Redesigning a minibinder against a Streptomyces ANTAR domain-containing protein

Target, an ANTAR domain-containing protein from Streptomyces (possibly a single domain of it): MTAEVLELRLQCAQLRRALDSRAAIDQARGMVMALAPCSCGKAWDVLVDVSQHSNVKLRDVATALVATSEGEPLPTALRRALRLALRRCRPAERA

Starting minibinder: SARERFRREVEREERRLFRALDDPVARSYVRRLVRVARRLLRDPDIDLRAAEREAFEILMEIADLEDFEEDQMLFGLFRLVKRYLYRLARARQ

Backbone model:
């Protein structure tokens, strides 16, 4: 294994992680919009709010939320943070 | 005015973040978000959809930072920019 091949493998892994992170965040945004019909911008606010109040990185919040579509339970701390974040981000049609 | 309030908030956040962040990569995100903010303030005909896309691309890069505290501090500035961006979008409707 030459040093050049190892460097390329590391670069590919980093790129793959970045692409996976982006996909998860985009998917999580769509899930939030379905849970609480809201604008695209408010869905972002919900995810960042969850990250901030759960002390979990945004990409890990997104990954956990997307995993629920595959049957994984949402960790209790994230579920609680999500519920509160949705409450703070009131739907435009709430009245 | 909302425009002048936003200008002052961005300038305050820029100063605060440069004092709090030592990492050059994190500091580069401050500069990129401030640049978006300045364009929103200076160009009344700015393409708001393009500005939104740029802000979201920056957010996705911030989300990959290793340091949790750094990404949280940068999210504050992102939220400020996004709020004003959406205010402008509503005003154009």

Every structure and binding effect described here comes from a prediction model's assessment of the interface, and none is measured.

1. The first design changes Phe56 to Trp in the binder's third helix. The model cannot place the starting binder reliably, so the phenylalanine has no assignable partners. Predicted affinity falls, and the starting design remains the current lead. The larger ring leaves the placement just as unresolved, so contacts offer no explanation.

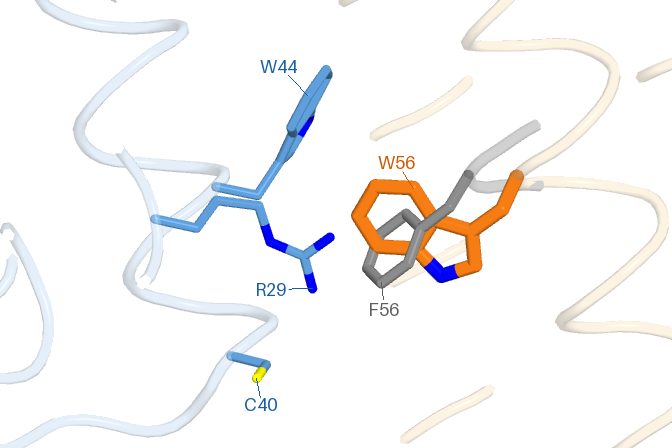
Phe56 to Trp, with the old side chain in gray, the new one in orange, and target Arg29, Cys40 and Trp44 in blue. Dashes in these pictures mark polar contacts in a single prediction; a bond that most other predictions lack is treated as absent in the text.

2. Two binder aspartates, neither with a known partner, change together: Asp67 to Thr in the loop after helix 3, and Asp71 to Val in helix 4. The calculation disfavors the pair. Removing these charges yields no dependable complex, and their effects cannot be separated.

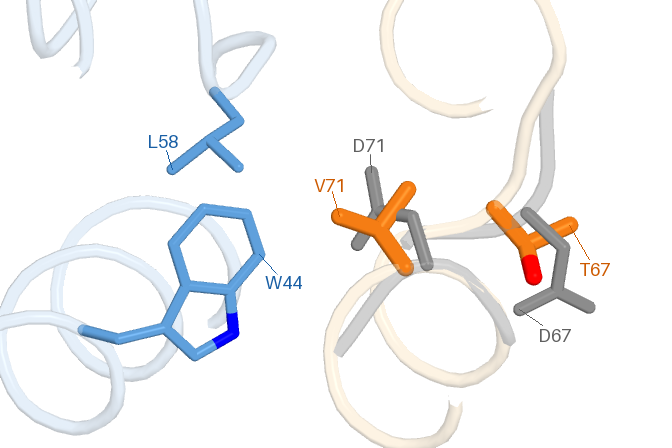
Asp67 to Thr and Asp71 to Val with target Trp44 and Leu58, the old binder overlaid on the new pose.

3. Back in helix 3, the change is Glu57 to Gln, at another binder position with undefined contacts. Predicted affinity decreases. The amide keeps the shape of glutamate without its charge, but the docking is too uncertain to show why that matters.

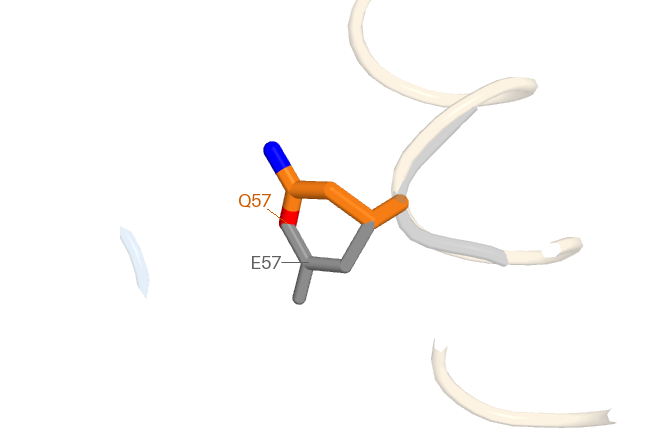
Glu57 to Gln, with the old binder overlaid on the new pose and no target residue near enough to draw.

4. This design combines Phe68 to His with Arg79 to Glu in binder helix 4, where neither original residue has established partners. It is less likely to bind, by the model. One ring becomes more polar and one charge is reversed, but without a settled pose neither can be singled out.

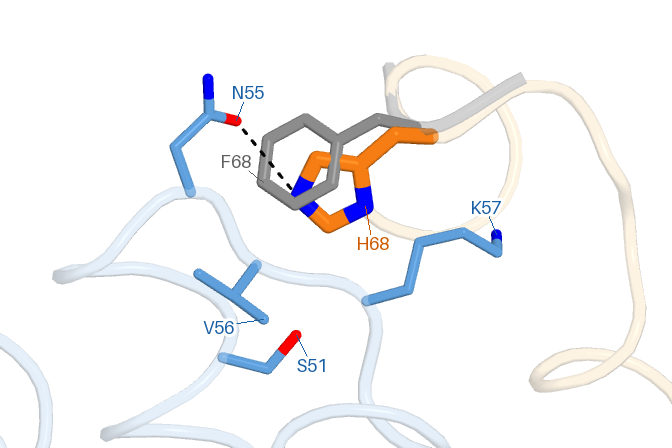
Phe68 to His beside target Ser51, Asn55, Val56 and Lys57.

5. Phe68 to Thr is paired with Gln72 to His, a turn further along the same binder helix, again with no contacts to go on. The combination is predicted to diminish binding, so the starting sequence is still the current lead. The binder's position on the target remains uncertain, as does the cause.

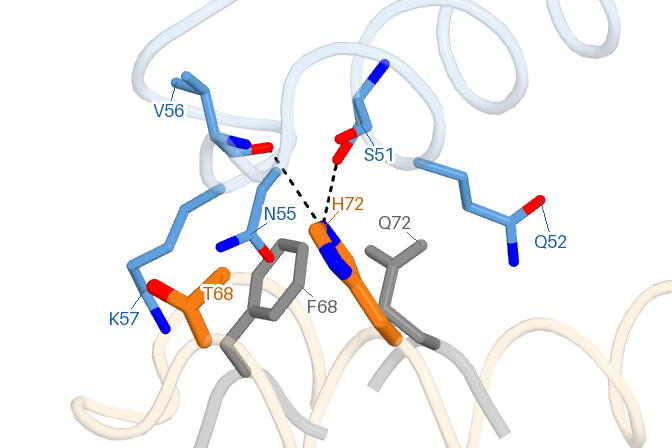
Phe68 to Thr and Gln72 to His near target Ser51, Gln52, Asn55, Val56 and Lys57.

6. Next comes Phe56 to Asp, replacing the helix 3 ring whose partners are undefined. Predicted affinity rises sharply, and this becomes the current lead. The model now docks the binder with confidence, and Asp56 lies against target Trp44 and hydrogen bonds to it. Since Phe and Trp both fare worse here, the site probably suits a small hydrogen bond acceptor better than a bulky aromatic.

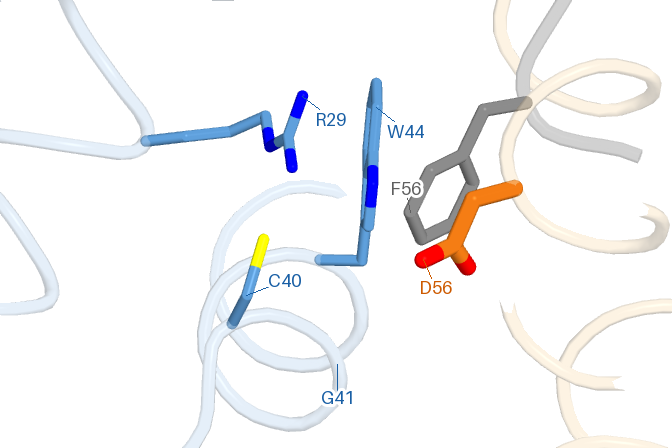
Phe56 to Asp with target Arg29, Cys40, Gly41 and Trp44.

7. With Asp56 in place, the binder takes Ala63 to Trp and Gln72 to Leu. Ala63, in helix 3, only grazes target Ile25, Lys57, Leu58 and Arg59, while Gln72 hydrogen bonds to target Ser51 and meets target Gln52 through packing and a backbone hydrogen bond. Predicted affinity falls steeply. The complex loses its defined arrangement. Tryptophan may be too large for the space, and leucine cannot make glutamine's side-chain hydrogen bonds, so either or both could be responsible.

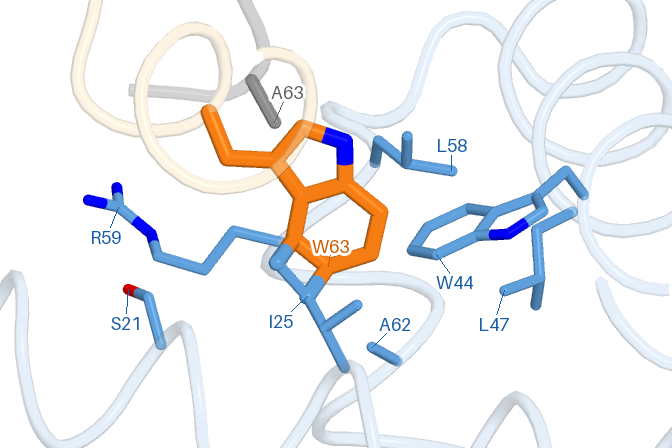
Ala63 to Trp among target residues including Ser21, Ile25, Leu58 and Arg59.

8. Met60 to Glu alters a helix 3 side chain that rests against target Arg22, Ile25 and Trp44. The calculation disfavors it. Glu60 forms a salt bridge with Arg22 and still meets Trp44, but gives up Ile25. Binder Glu57 loses its own bridge to Arg22, and binder Tyr86 loses contacts with target Gly41 and Lys42. The new charge seems to displace an existing ion pair while sacrificing hydrophobic packing.

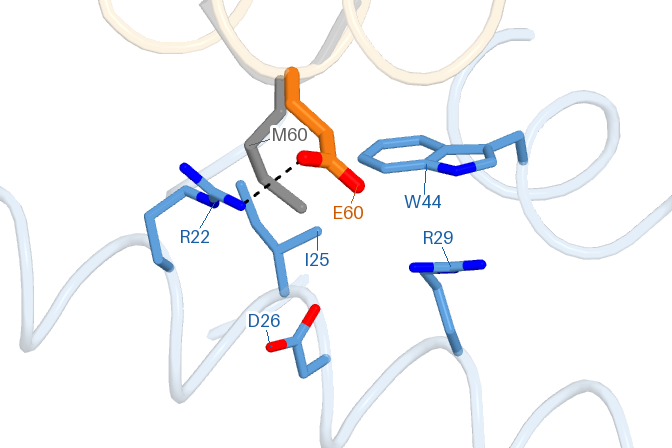
Met60 to Glu with target Arg22, Ile25, Asp26, Arg29 and Trp44.

9. Leu59 to Ala shortens the neighboring binder residue, which contacts target Trp44 and Val48. Predicted affinity increases greatly, and Ala59 joins Asp56 in the current lead. Alanine retains only Trp44, and binder Phe75 and Arg79 lose packing against target Gln52 and Asp49, respectively, but binder Asp56 gains a salt bridge to target Arg29. The smaller side chain may let helix 3 settle more favorably around Trp44.

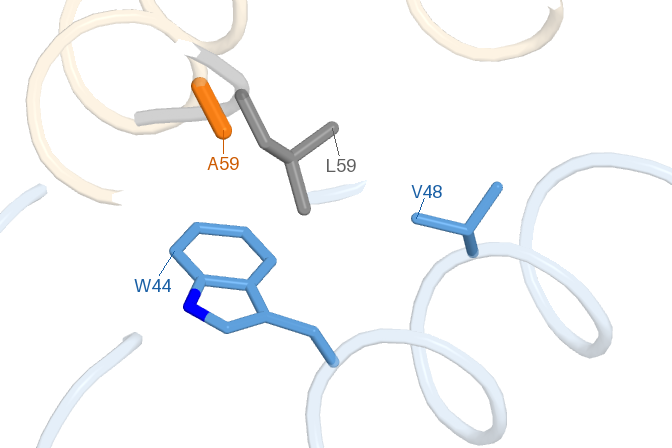
Leu59 to Ala beside target Trp44 and Val48.

10. Here the reversal Ala59 to Leu accompanies Asp64 to Met at the end of helix 3. Ala59 touches target Trp44; Asp64 contacts target Ala18, hydrogen bonds to Ser21, and holds Arg59 by a salt bridge and a backbone hydrogen bond. Predicted affinity is about the same, and the current lead stands. Leucine recovers target Val48, helix 4 regains its lost packing, and Met64 lies on target Ala18 and Ser21, while binder Asp56 loses its salt bridge and hydrogen bond. Methionine may be offsetting the cost of leucine, though it is not tested alone.

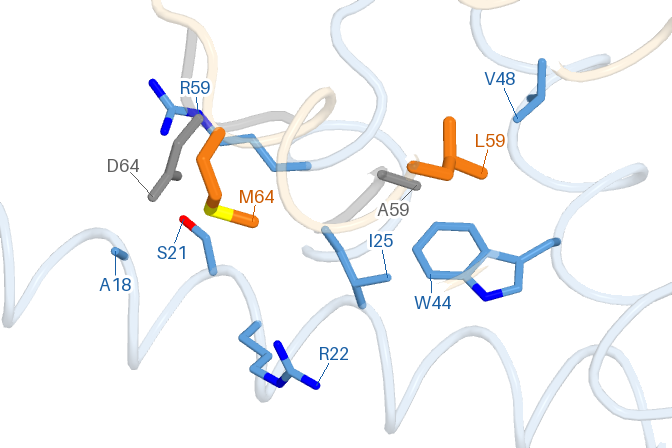
Ala59 to Leu and Asp64 to Met with target residues including Ala18, Ser21, Trp44, Val48 and Arg59.

11. In helix 4, Arg79 to Tyr replaces a residue that forms a salt bridge with target Asp45, leans on Val48 and hydrogen bonds to Gln52. By the model, this design is far less likely to bind. Tyrosine merely brushes Asp45. A rigid, neutral ring apparently cannot substitute for a long, positive side chain on this acidic stretch of the target.

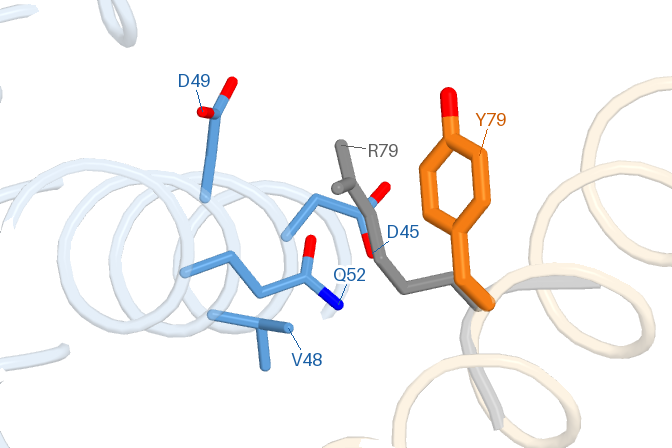
Arg79 to Tyr facing target Asp45, Val48, Asp49 and Gln52.

12. Glu66 to Asp shortens a binder loop residue that pairs with target Arg17 and Arg59. Predicted affinity barely moves, and Glu66 stays. Aspartate keeps the bridge to Arg59 alone, suggesting that the link to Arg17 adds little.

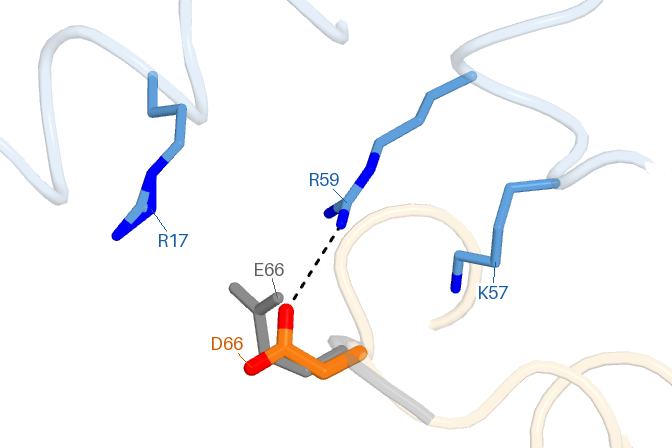
Glu66 to Asp near target Arg17, Lys57 and Arg59.

13. Asp64 to Met now comes with Asp71 to Glu. In the current lead, Asp64 engages target Ala18, Ser21 and Arg59, and Asp71 forms a salt bridge with target Lys57. The pair is predicted to boost binding, and both changes are carried forward. Met64 covers Ala18 and Ser21, while Glu71 keeps the bridge, lies along Lys57 and hydrogen bonds to the backbone of target Leu58. Binder Ala63 also settles onto Leu58, although Asp56 loses its polar links to target Arg29 and Trp44. Glutamate's extra reach and methionine's packing may both help, but neither is isolated.

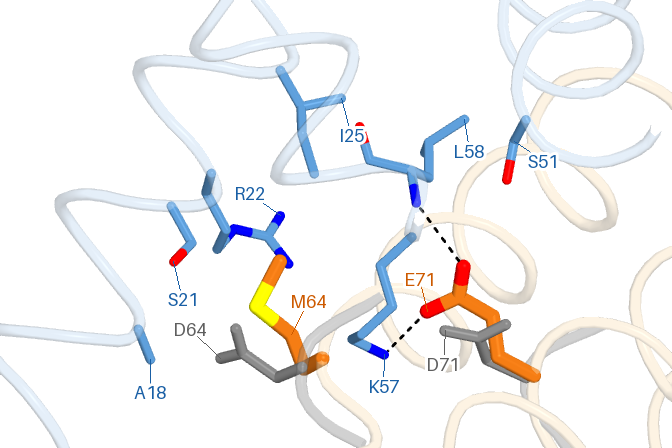
Asp64 to Met and Asp71 to Glu with target residues including Ala18, Ser21, Lys57 and Leu58.

14. Met60 to Gln puts a neutral amide where the binder's methionine contacts target Arg22, Ile25 and Trp44. Predicted affinity decreases. Glutamine hydrogen bonds to Arg22 and retains Trp44 but, like glutamate, loses Ile25. That shared loss suggests the position needs a nonpolar side chain.

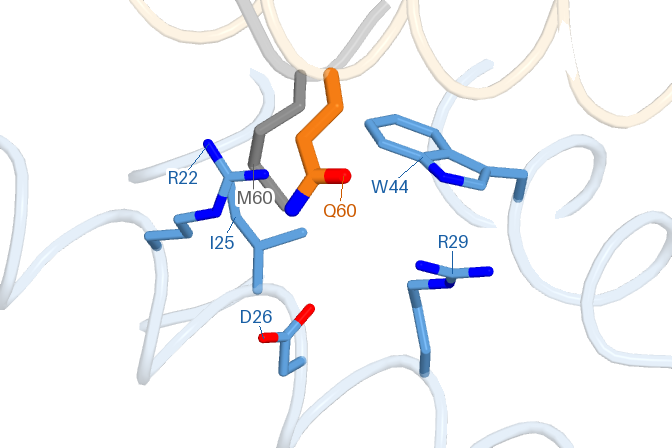
Met60 to Gln with target Arg22, Ile25, Asp26, Arg29 and Trp44.

15. Late in helix 4, Tyr86 to Phe removes the hydroxyl from a residue that rests on target Lys42 and hydrogen bonds to its backbone. The calculation has no clear preference, so tyrosine is retained. Phenylalanine contacts target Gly41 and Lys42, and target Asp45 switches its salt bridge from binder Lys82 to Arg79. The added packing may make up for the missing hydrogen bond.

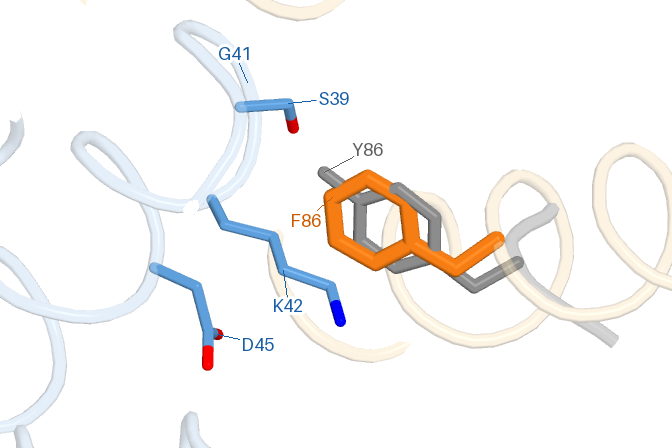
Tyr86 to Phe beside target Ser39, Gly41, Lys42 and Asp45.

16. Phe75 to Tyr adds a hydroxyl to a helix 4 ring seated against target Val48 and Leu58. Predicted affinity holds steady, and the change is not adopted. Tyrosine keeps both partners and also reaches target Gln52, so the shared ring probably does the useful work.

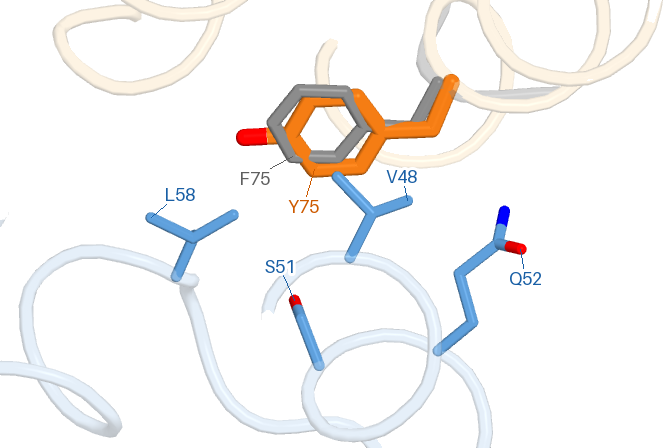
Phe75 to Tyr with target Val48, Ser51, Gln52 and Leu58.

17. One turn along, Phe78 to Ile exchanges another binder ring that touches target Val48. The design is about as likely to bind, by the model, and Phe78 remains. Isoleucine makes no persistent contact with the target, which suggests that this position contributes little.

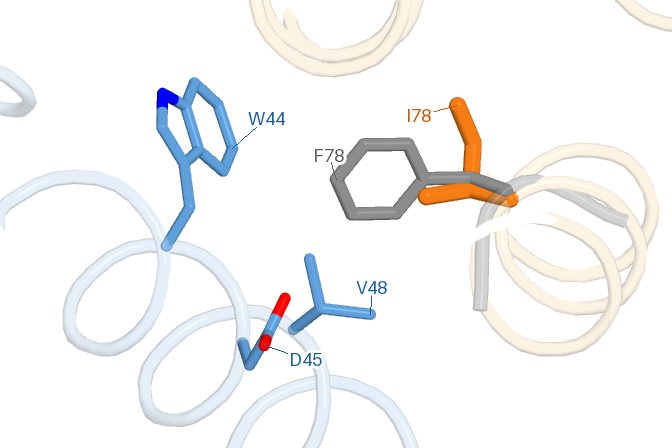
Phe78 to Ile near target Trp44, Asp45 and Val48.

18. Met73 to Glu introduces a charge at a helix 4 position with no stable target partner. Predicted affinity is essentially unchanged, and the current lead is kept. Glutamate likewise finds no lasting partner, which probably explains the tolerance despite small shifts elsewhere in the helix's contacts.

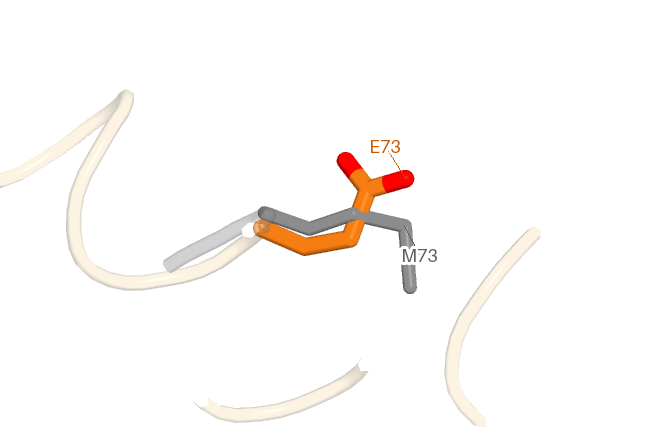
Met73 to Glu, with no target residue close enough to show.

The best design overall is design 13, which carries Phe56 to Asp, Leu59 to Ala, Asp64 to Met and Asp71 to Glu. It has a confidently modelled interface and far higher predicted affinity than the start.

Final sequence: SARERFRREVEREERRLFRALDDPVARSYVRRLVRVARRLLRDPDIDLRAAEREADEIAMEIAMLEDFEEEQMLFGLFRLVKRYLYRLARARQ

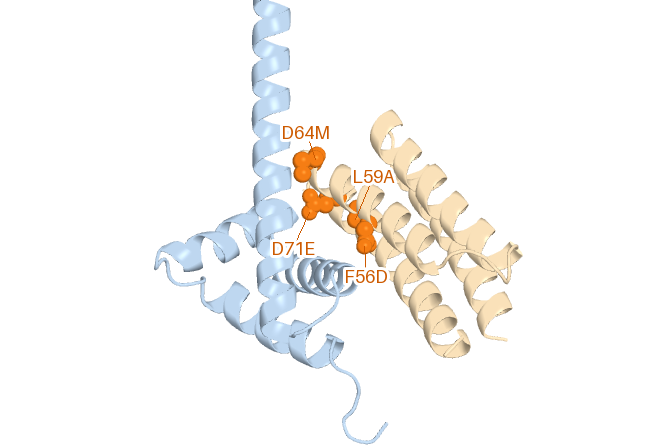
The whole final complex, with the target in pale blue, the binder in pale orange and the side chains that differ from the start as orange spheres.

Along binder helix 3, the predictions favor small residues beside target Trp44: aspartate at 56 and alanine at 59, the sources of the largest gains. They prefer nonpolar Met60 reaching target Ile25, with Glu57 supplying the charge for target Arg22. Binder Met64, against target Ala18 and Ser21, is favored together with Glu71, which reaches target Lys57 and Leu58. In the binder's loop, either acid at 66 serves to pair with target Arg59.

Along helix 4, the favored binder has Phe68 against the target's Asn55 to Lys57 loop, Gln72 hydrogen bonding to target Ser51, an aromatic ring at 75 over target Val48 and Leu58, and a positive Arg79 facing target Asp45 and Asp49. Binder positions 73, 78 and 86 tolerate the substitutions tried. The predictions argue against aromatics at 56, polar residues at 60, tyrosine at 79, and tryptophan at 63 combined with leucine at 72.